# Fitting a helical minibinder to dihydrolipoamide dehydrogenase

The starting design is a 71-residue minibinder that lays its third helix across strands, loops and a helical stretch of its target, dihydrolipoamide dehydrogenase from Flavobacterium. Nothing here is measured: all structures and outcomes are computed predictions.

Target sequence: MKKIFLLLTTVIGTLAFTSCTNNDDRVDNDTISEVFEVDNVNFTATGNFRVTVPLNPSIYSSDVILLYRLSGSTSNGKDIWEPVPTSYTFNAGTANEENLKYFFDFSQDDITIYLEADFDPLTRQDFSLNQVFRVAIVPGYFSQTVNTNDFDAVMSAISAQNGSDVQIEKR

Starting design: QENITEEELKELFLKDPDKAAKVVLEMAEKKDSARVNFFATPFKQQIANADKVDKDIILDAMLQLYRAIKQ

Along that helix, the binder's Ala34 rests against target Asp39, and its Arg35 forms salt bridges with target Glu37 and Asp79. Binder Phe38 and Phe39 cover the target strand from Leu70 to Ser73, while binder Asn37, Thr41 and Gln45 supply hydrogen bonds. Each candidate makes substitutions in the working design, the best binder so far.

## Candidate 1

Is the variant with glutamine in place of Lys44 a poorer binder than the working design? Yes, it is predicted to be poorer.

Neither side chain touches the target steadily. Elsewhere, binder Thr41 gains contact with target Asp126 and binder Arg67 leaves target Ser75, but these shifts do not clearly explain the decline.

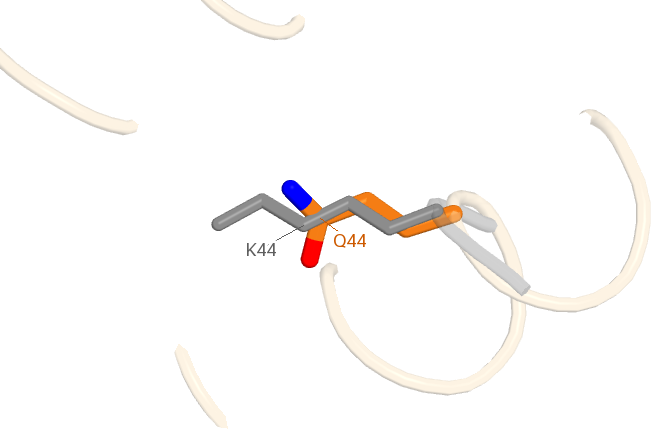
Glutamine (orange) in place of binder Lys44 (gray), with target residues, blue in other close-ups, too distant to draw. Dashes in these pictures mark polar contacts in a single prediction; some don't hold up in repeat predictions, and the text doesn't count them.

## Candidate 2

Does the variant with valine in place of Ala34 lose affinity? Yes, predicted affinity falls sharply.

Alanine's methyl group sits against Asp39 in a target loop. With valine, the binder has no reliable placement, suggesting that a branched side chain is too bulky here.

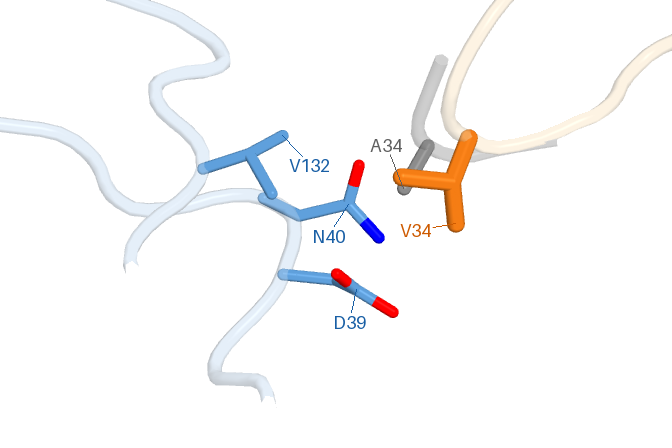
Valine in place of binder Ala34, beside target Asp39, Asn40 and Val132.

## Candidate 3

Does histidine in place of Thr41 make a stronger binder? No, it is predicted to be much weaker.

Threonine leans on target Gln125 and hydrogen-bonds to target Asn130. Histidine leaves the binding arrangement uncertain. It can form hydrogen bonds too, but its larger ring probably cannot match the geometry of threonine's hydroxyl.

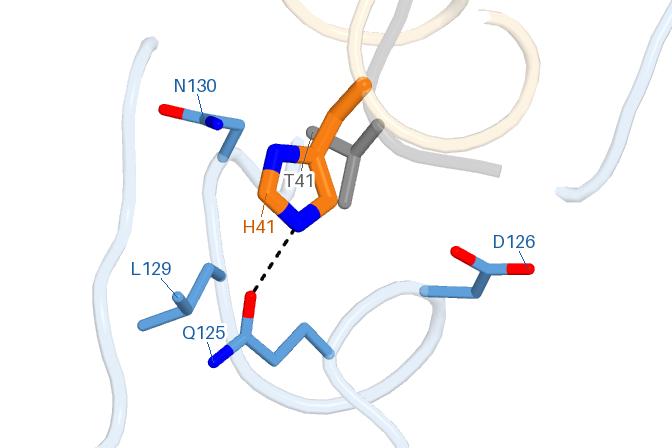
Histidine in place of binder Thr41, with target Gln125, Asp126, Leu129 and Asn130.

## Candidate 4

Is the binder worse with phenylalanine in place of Arg35? Yes, it is expected to bind far worse.

Arginine pairs with the target's acidic Glu37 and Asp79 and lies against its Trp81, despite the like charge of target Arg134 nearby. An uncharged ring cannot make those salt bridges, which may be why no convincing complex emerges.

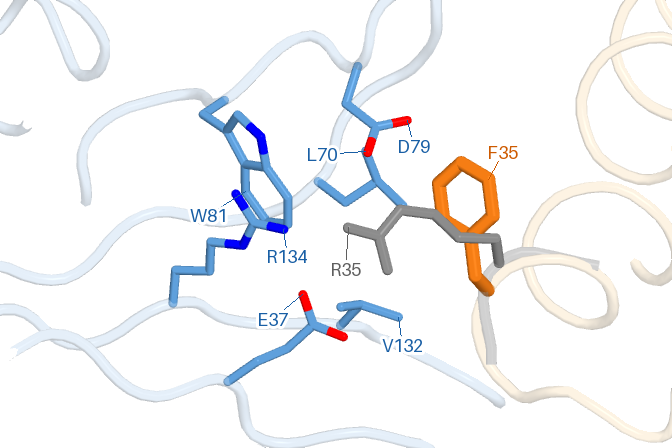
Phenylalanine in place of binder Arg35, overlaid on the earlier pose near target Glu37, Asp79, Trp81 and Arg134.

## Candidate 5

Would glutamate in place of Asn37, leucine in place of Phe39 and valine in place of Pro42 compromise the binder's hold? Yes, the modelled hold suffers badly.

In the working design, Asn37 hydrogen-bonds to target Asn40, Phe39 covers target Leu70, Gly72 and Ser73, and Pro42 meets target Asp126. The variant cannot be placed reliably, and the blame cannot be assigned to any one substitution.

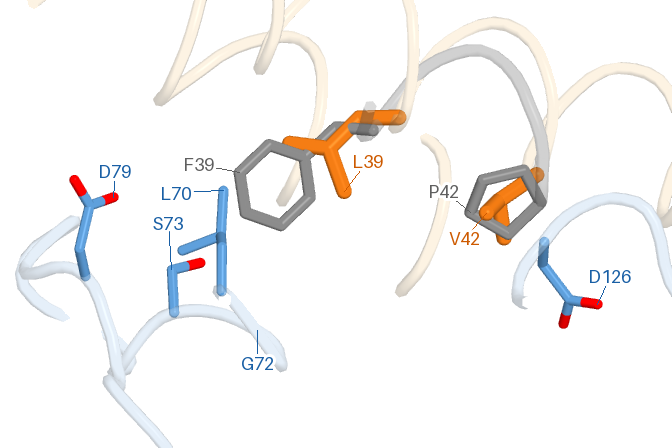
Leucine in place of binder Phe39 and valine in place of Pro42, overlaid on the earlier pose near target Leu70, Gly72, Ser73 and Asp126.

## Candidate 6

Is the variant with tyrosine in place of Gln45 a poorer binder? Yes, its computed binding is poorer.

Glutamine hydrogen-bonds to the backbone of target Gln125 and Asp126, whereas tyrosine only grazes target Thr123. Binder Arg35 also loses contact with target Trp81. A flexible amide seems to suit this backbone better than a rigid ring.

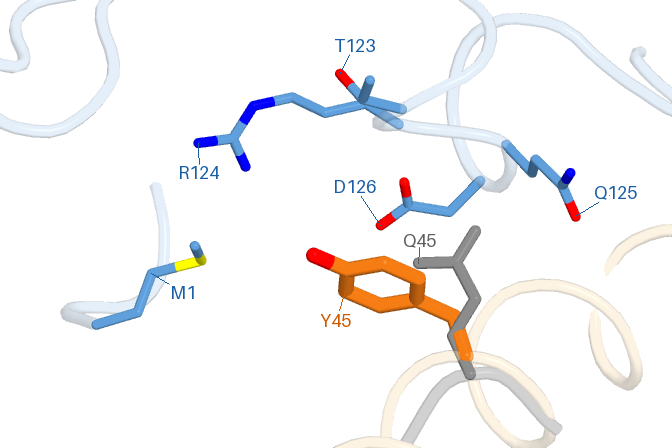
Tyrosine in place of binder Gln45, near target Thr123, Arg124, Gln125 and Asp126.

## Candidate 7

Does the binder lose affinity with alanine in place of Phe38, phenylalanine in place of Gln45 and leucine in place of Ala68? Yes, a large loss is predicted.

No dependable pose remains. Gone are the ring that meets target Leu70, Ser71 and Gln131 and the amide that bonds to the target backbone, while binder Ala68 has no steady contact to lose. Either loss could matter, but the effects are not separated.

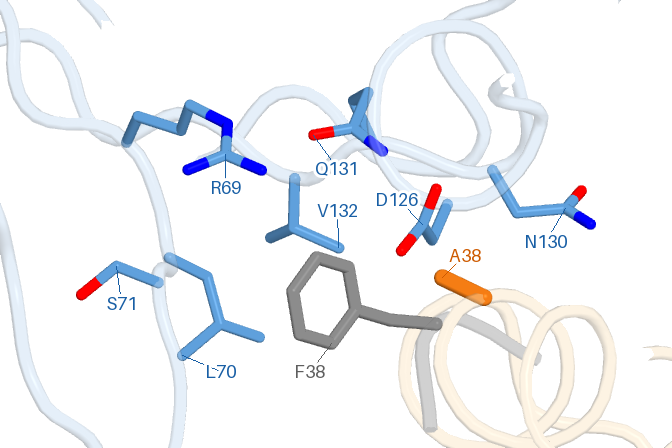
Alanine in place of binder Phe38, overlaid on the earlier pose near target Leu70, Ser71 and Gln131.

## Candidate 8

Is the binder stronger with glutamate in place of Asn37, isoleucine in place of Phe39 and methionine in place of Arg67? No, it is modelled as far weaker.

The original residues reach the target at Asn40, the Leu70 strand and Ser75, respectively, and the variant's position is unresolved. A new negative charge or the missing aromatic ring might contribute, though neither is tested alone here.

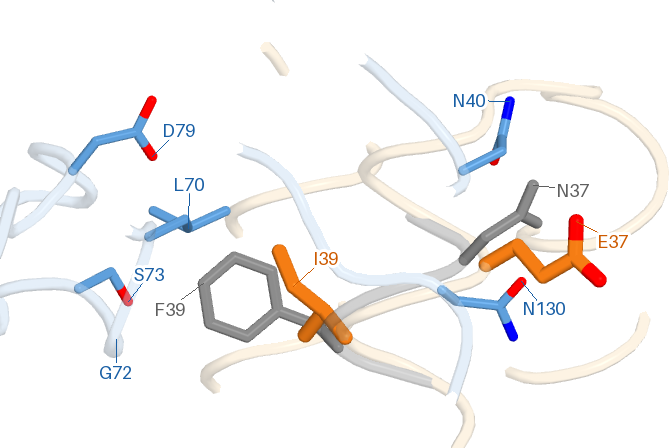
Isoleucine in place of binder Phe39 and glutamate in place of Asn37, overlaid on the earlier pose near target Asn40, Leu70, Gly72 and Asn130.

## Candidate 9

Is the binder worse with asparagine in place of Ala34? Yes, predicted binding is much worse.

An amide might seem a good partner for target Asp39, but no trustworthy complex results. As with valine, the extra size is a plausible obstacle.

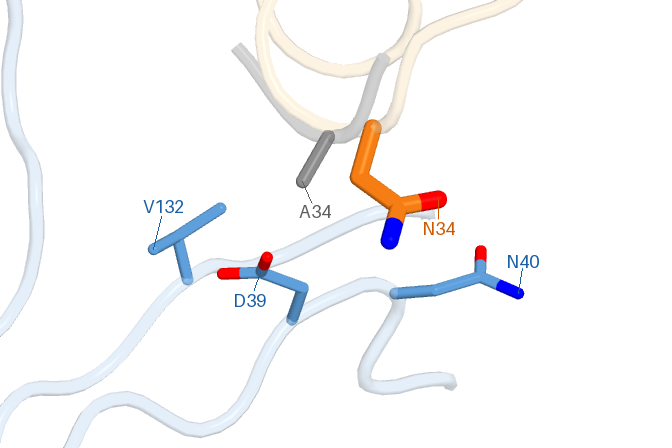
Asparagine in place of binder Ala34, beside target Asp39, Asn40 and Val132.

## Candidate 10

Would histidine in place of Ala34, tyrosine in place of Phe38 and histidine in place of Gln45 compromise the hold? Yes, it is expected to weaken severely.

The substitutions add bulk beside target Asp39, put a hydroxyl on the ring facing target Leu70 and remove the amide that bonds to target Gln125 and Asp126. Any of these could account for the variant's uncertain placement.

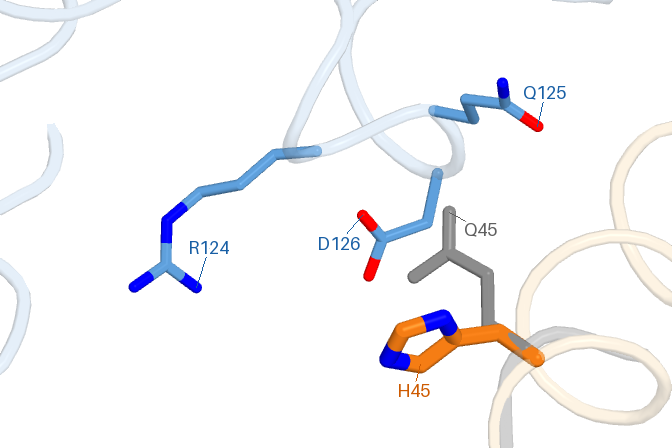
Histidine in place of binder Gln45, overlaid on the earlier pose near target Arg124, Gln125 and Asp126.

## Candidate 11

Is the variant with methionine in place of Phe39 a poorer binder? Yes, it is predicted to be far poorer.

Methionine is hydrophobic too, yet the binder finds no clear seat. Target Gly72 has no side chain, so the strand there probably offers a flat surface that a ring covers better than a flexible chain.

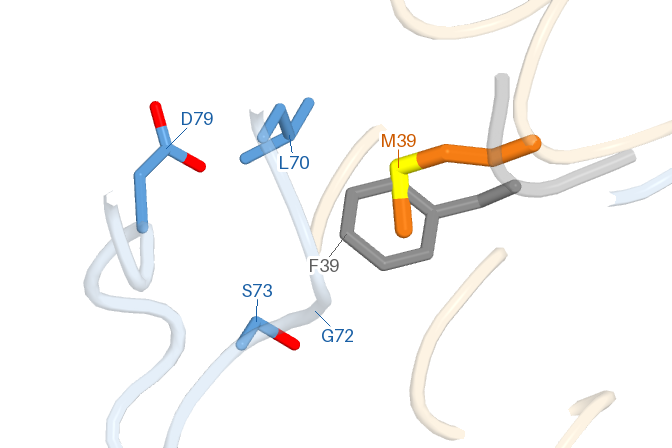
Methionine in place of binder Phe39, overlaid on the earlier pose near target Leu70, Gly72, Ser73 and Asp79.

## Candidate 12

Does the binder lose affinity with lysine in place of Pro42, glutamine in place of Lys44 and phenylalanine in place of Tyr66? No, it gains greatly in predicted affinity, and all three substitutions enter the working design.

Lysine keeps proline's contact with target Asp126 and adds a hydrogen bond to the backbone of target Ser71. Binder Gln45 now also nestles against target Arg124 and Asp126. Binder positions 44 and 66 make no steady target contact before or after.

Lysine is a plausible contributor, since its charge suits a neighbouring aspartate and replacing proline can steady a helix. It is not isolated, however, and glutamine at 44, unfavorable alone, may behave differently in this combination.

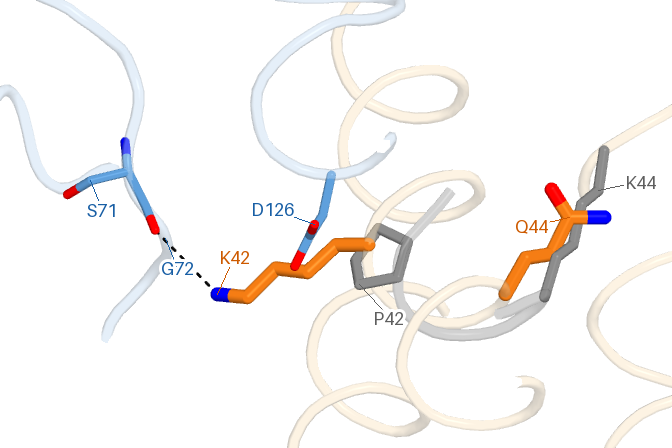
Lysine in place of binder Pro42 and glutamine in place of Lys44, with target Ser71, Gly72 and Asp126.

## Candidate 13

Is the variant with leucine in place of Ile4, glutamine in place of Phe38 and isoleucine in place of Gln45 stronger than the new working design? No, its computed binding is much weaker.

Binder Ile4 lies in a loop without steady target contact. The other substitutions remove the ring against target Leu70 and the amide now bonded to the backbone of target Thr123 and Gln125. They are likelier, though unproven, reasons for the poorly defined complex.

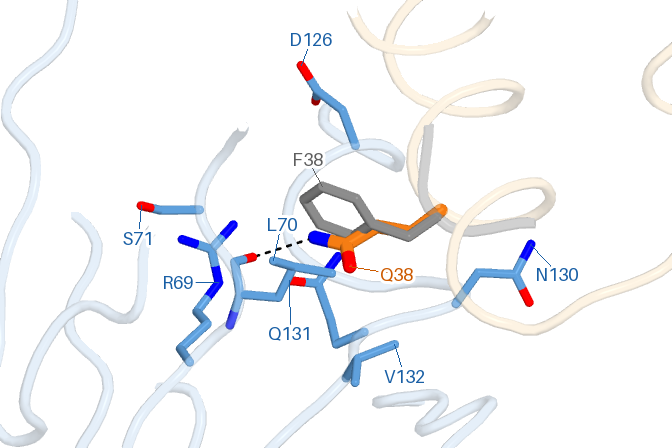
Glutamine in place of binder Phe38, near target Leu70, Ser71 and Gln131.

## Candidate 14

Is the binder worse with leucine in place of Ala34? Yes, it is predicted to bind far worse.

Leucine still touches target Asp39, but binder Arg35 loses its packing against target Asp79, and binder Asn37 loses its hydrogen bond to target Asn40. The larger side chain appears to fit at its neighbours' expense.

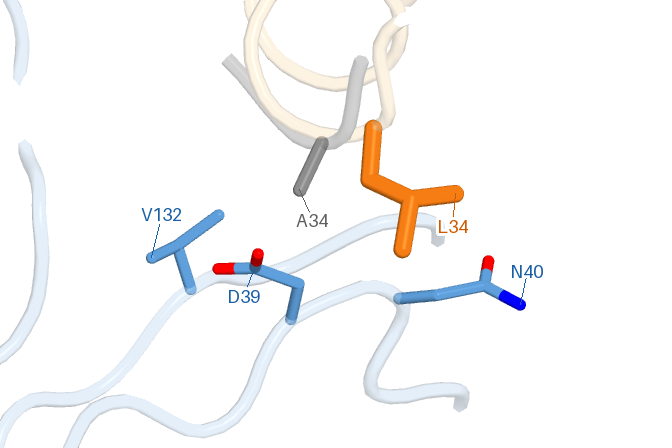
Leucine in place of binder Ala34, beside target Asp39, Asn40 and Val132.

## Candidate 15

Would tyrosine in place of Gln46 compromise the hold? That is unlikely: the hold is predicted to tighten, and tyrosine joins the working design.

Both side chains merely brush target Asp126. Binder Arg35 is no longer close to the like charge of target Lys170, which might ease repulsion, but the contacts offer no firm explanation.

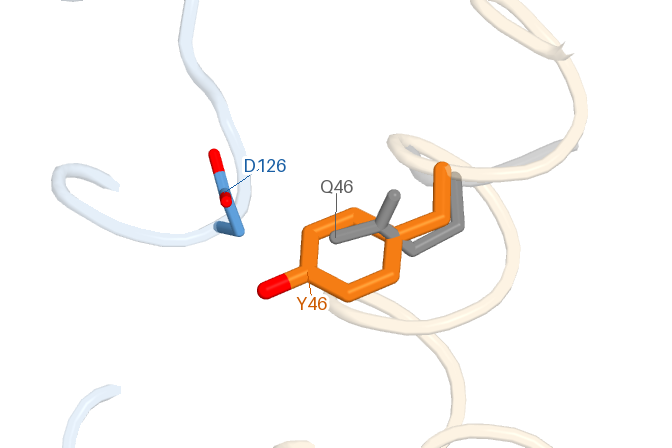
Tyrosine in place of binder Gln46, near target Asp126.

## Candidate 16

Is the variant with aspartate in place of Lys42 a poorer binder? Yes, it is modelled as much poorer.

Lysine reaches the backbone of target Ser71 while lying against target Asp126. Aspartate, which yields no credible pose, is probably too short for that hydrogen bond and may repel the target's carboxylate.

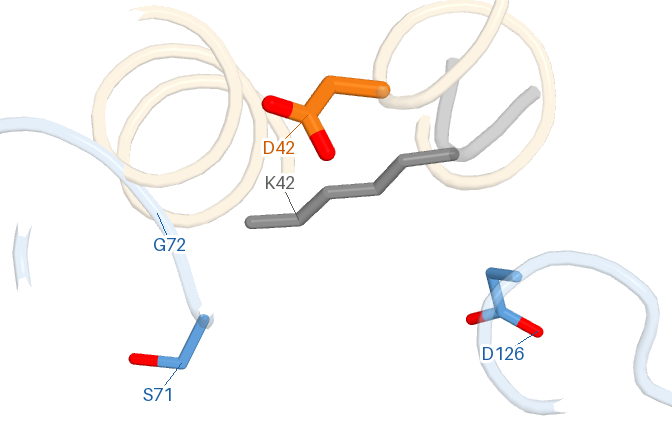
Aspartate in place of binder Lys42, overlaid on the earlier pose near target Ser71, Gly72 and Asp126.

## Candidate 17

Does the current working design lose affinity with asparagine in place of Ala34? Yes, computed affinity drops steeply, as it does in the starting design.

This time asparagine keeps the contact with target Asp39 and adds hydrogen bonds to target Asp39 and Asn40, so the contacts alone do not explain the loss. Fitting a larger group and stripping water from it may cost more than those bonds return.

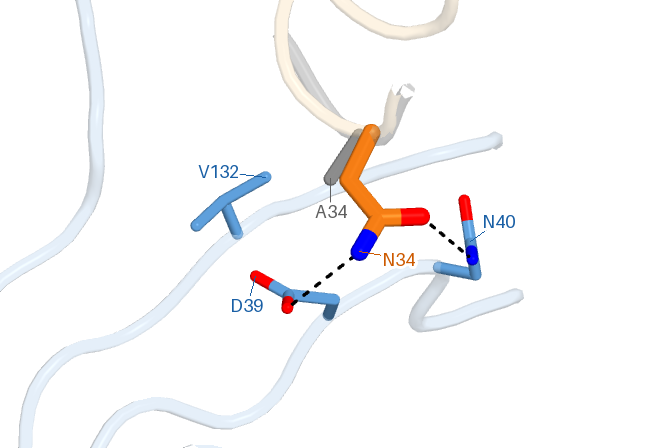
Asparagine in place of binder Ala34, with target Asp39, Asn40 and Val132.

## Candidate 18

Does glycine in place of Arg35 make a stronger binder? No, it is expected to be far weaker.

Glycine cannot form salt bridges with target Glu37 and Asp79, and the binder's placement becomes doubtful. It may also loosen the helix, but the similar result with phenylalanine points to the missing charged side chain.

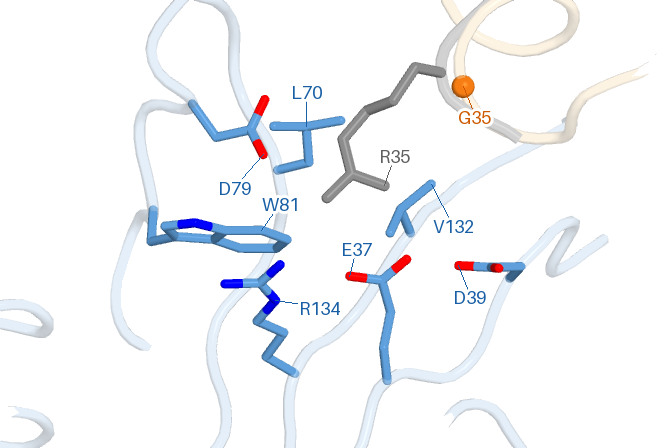
Glycine in place of binder Arg35, overlaid on the earlier pose near target Glu37, Asp79, Trp81 and Arg134.

## What this target wants from a binder

The best design is candidate 15, predicted to bind far better than the start, with a confidently modelled interface. It carries lysine in place of Pro42, glutamine in place of Lys44, tyrosine in place of Gln46 and phenylalanine in place of Tyr66.

Final design: QENITEEELKELFLKDPDKAAKVVLEMAEKKDSARVNFFATKFQQYIANADKVDKDIILDAMLQLFRAIKQ

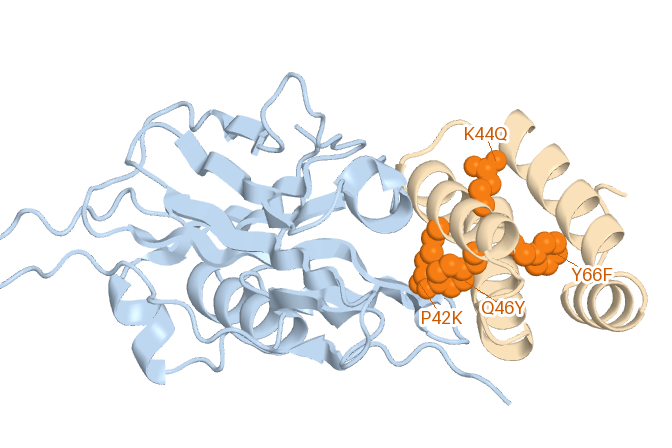
The final complex, with the target pale blue, the binder pale orange and side chains that differ from the start as orange spheres.

The predictions favor an interface carried by the binder's third helix. They call for a small alanine at 34 against target Asp39, arginine at 35 to pair with target Glu37 and Asp79, and phenylalanines at 38 and 39 over the target's Leu70 to Ser73 strand.

Around these, they favor polar side chains of suitable reach: asparagine at 37 for target Asn40, threonine at 41 for target Asn130, lysine at 42 for target Ser71 and Asp126, and glutamine at 45 for the backbone of target Thr123 and Gln125. Tyrosine at 46 helps for unclear reasons. The case for binder positions 37 and 38 is less direct, since they change only alongside others.

The predictions argue against enlarging binder position 34, even to gain hydrogen bonds. They also disfavor removing the positive side chain at 35, trading the ring at 39 for a nonaromatic chain, putting an acid at 42, or replacing the hydrogen-bonding side chains at 41 and 45 with rings.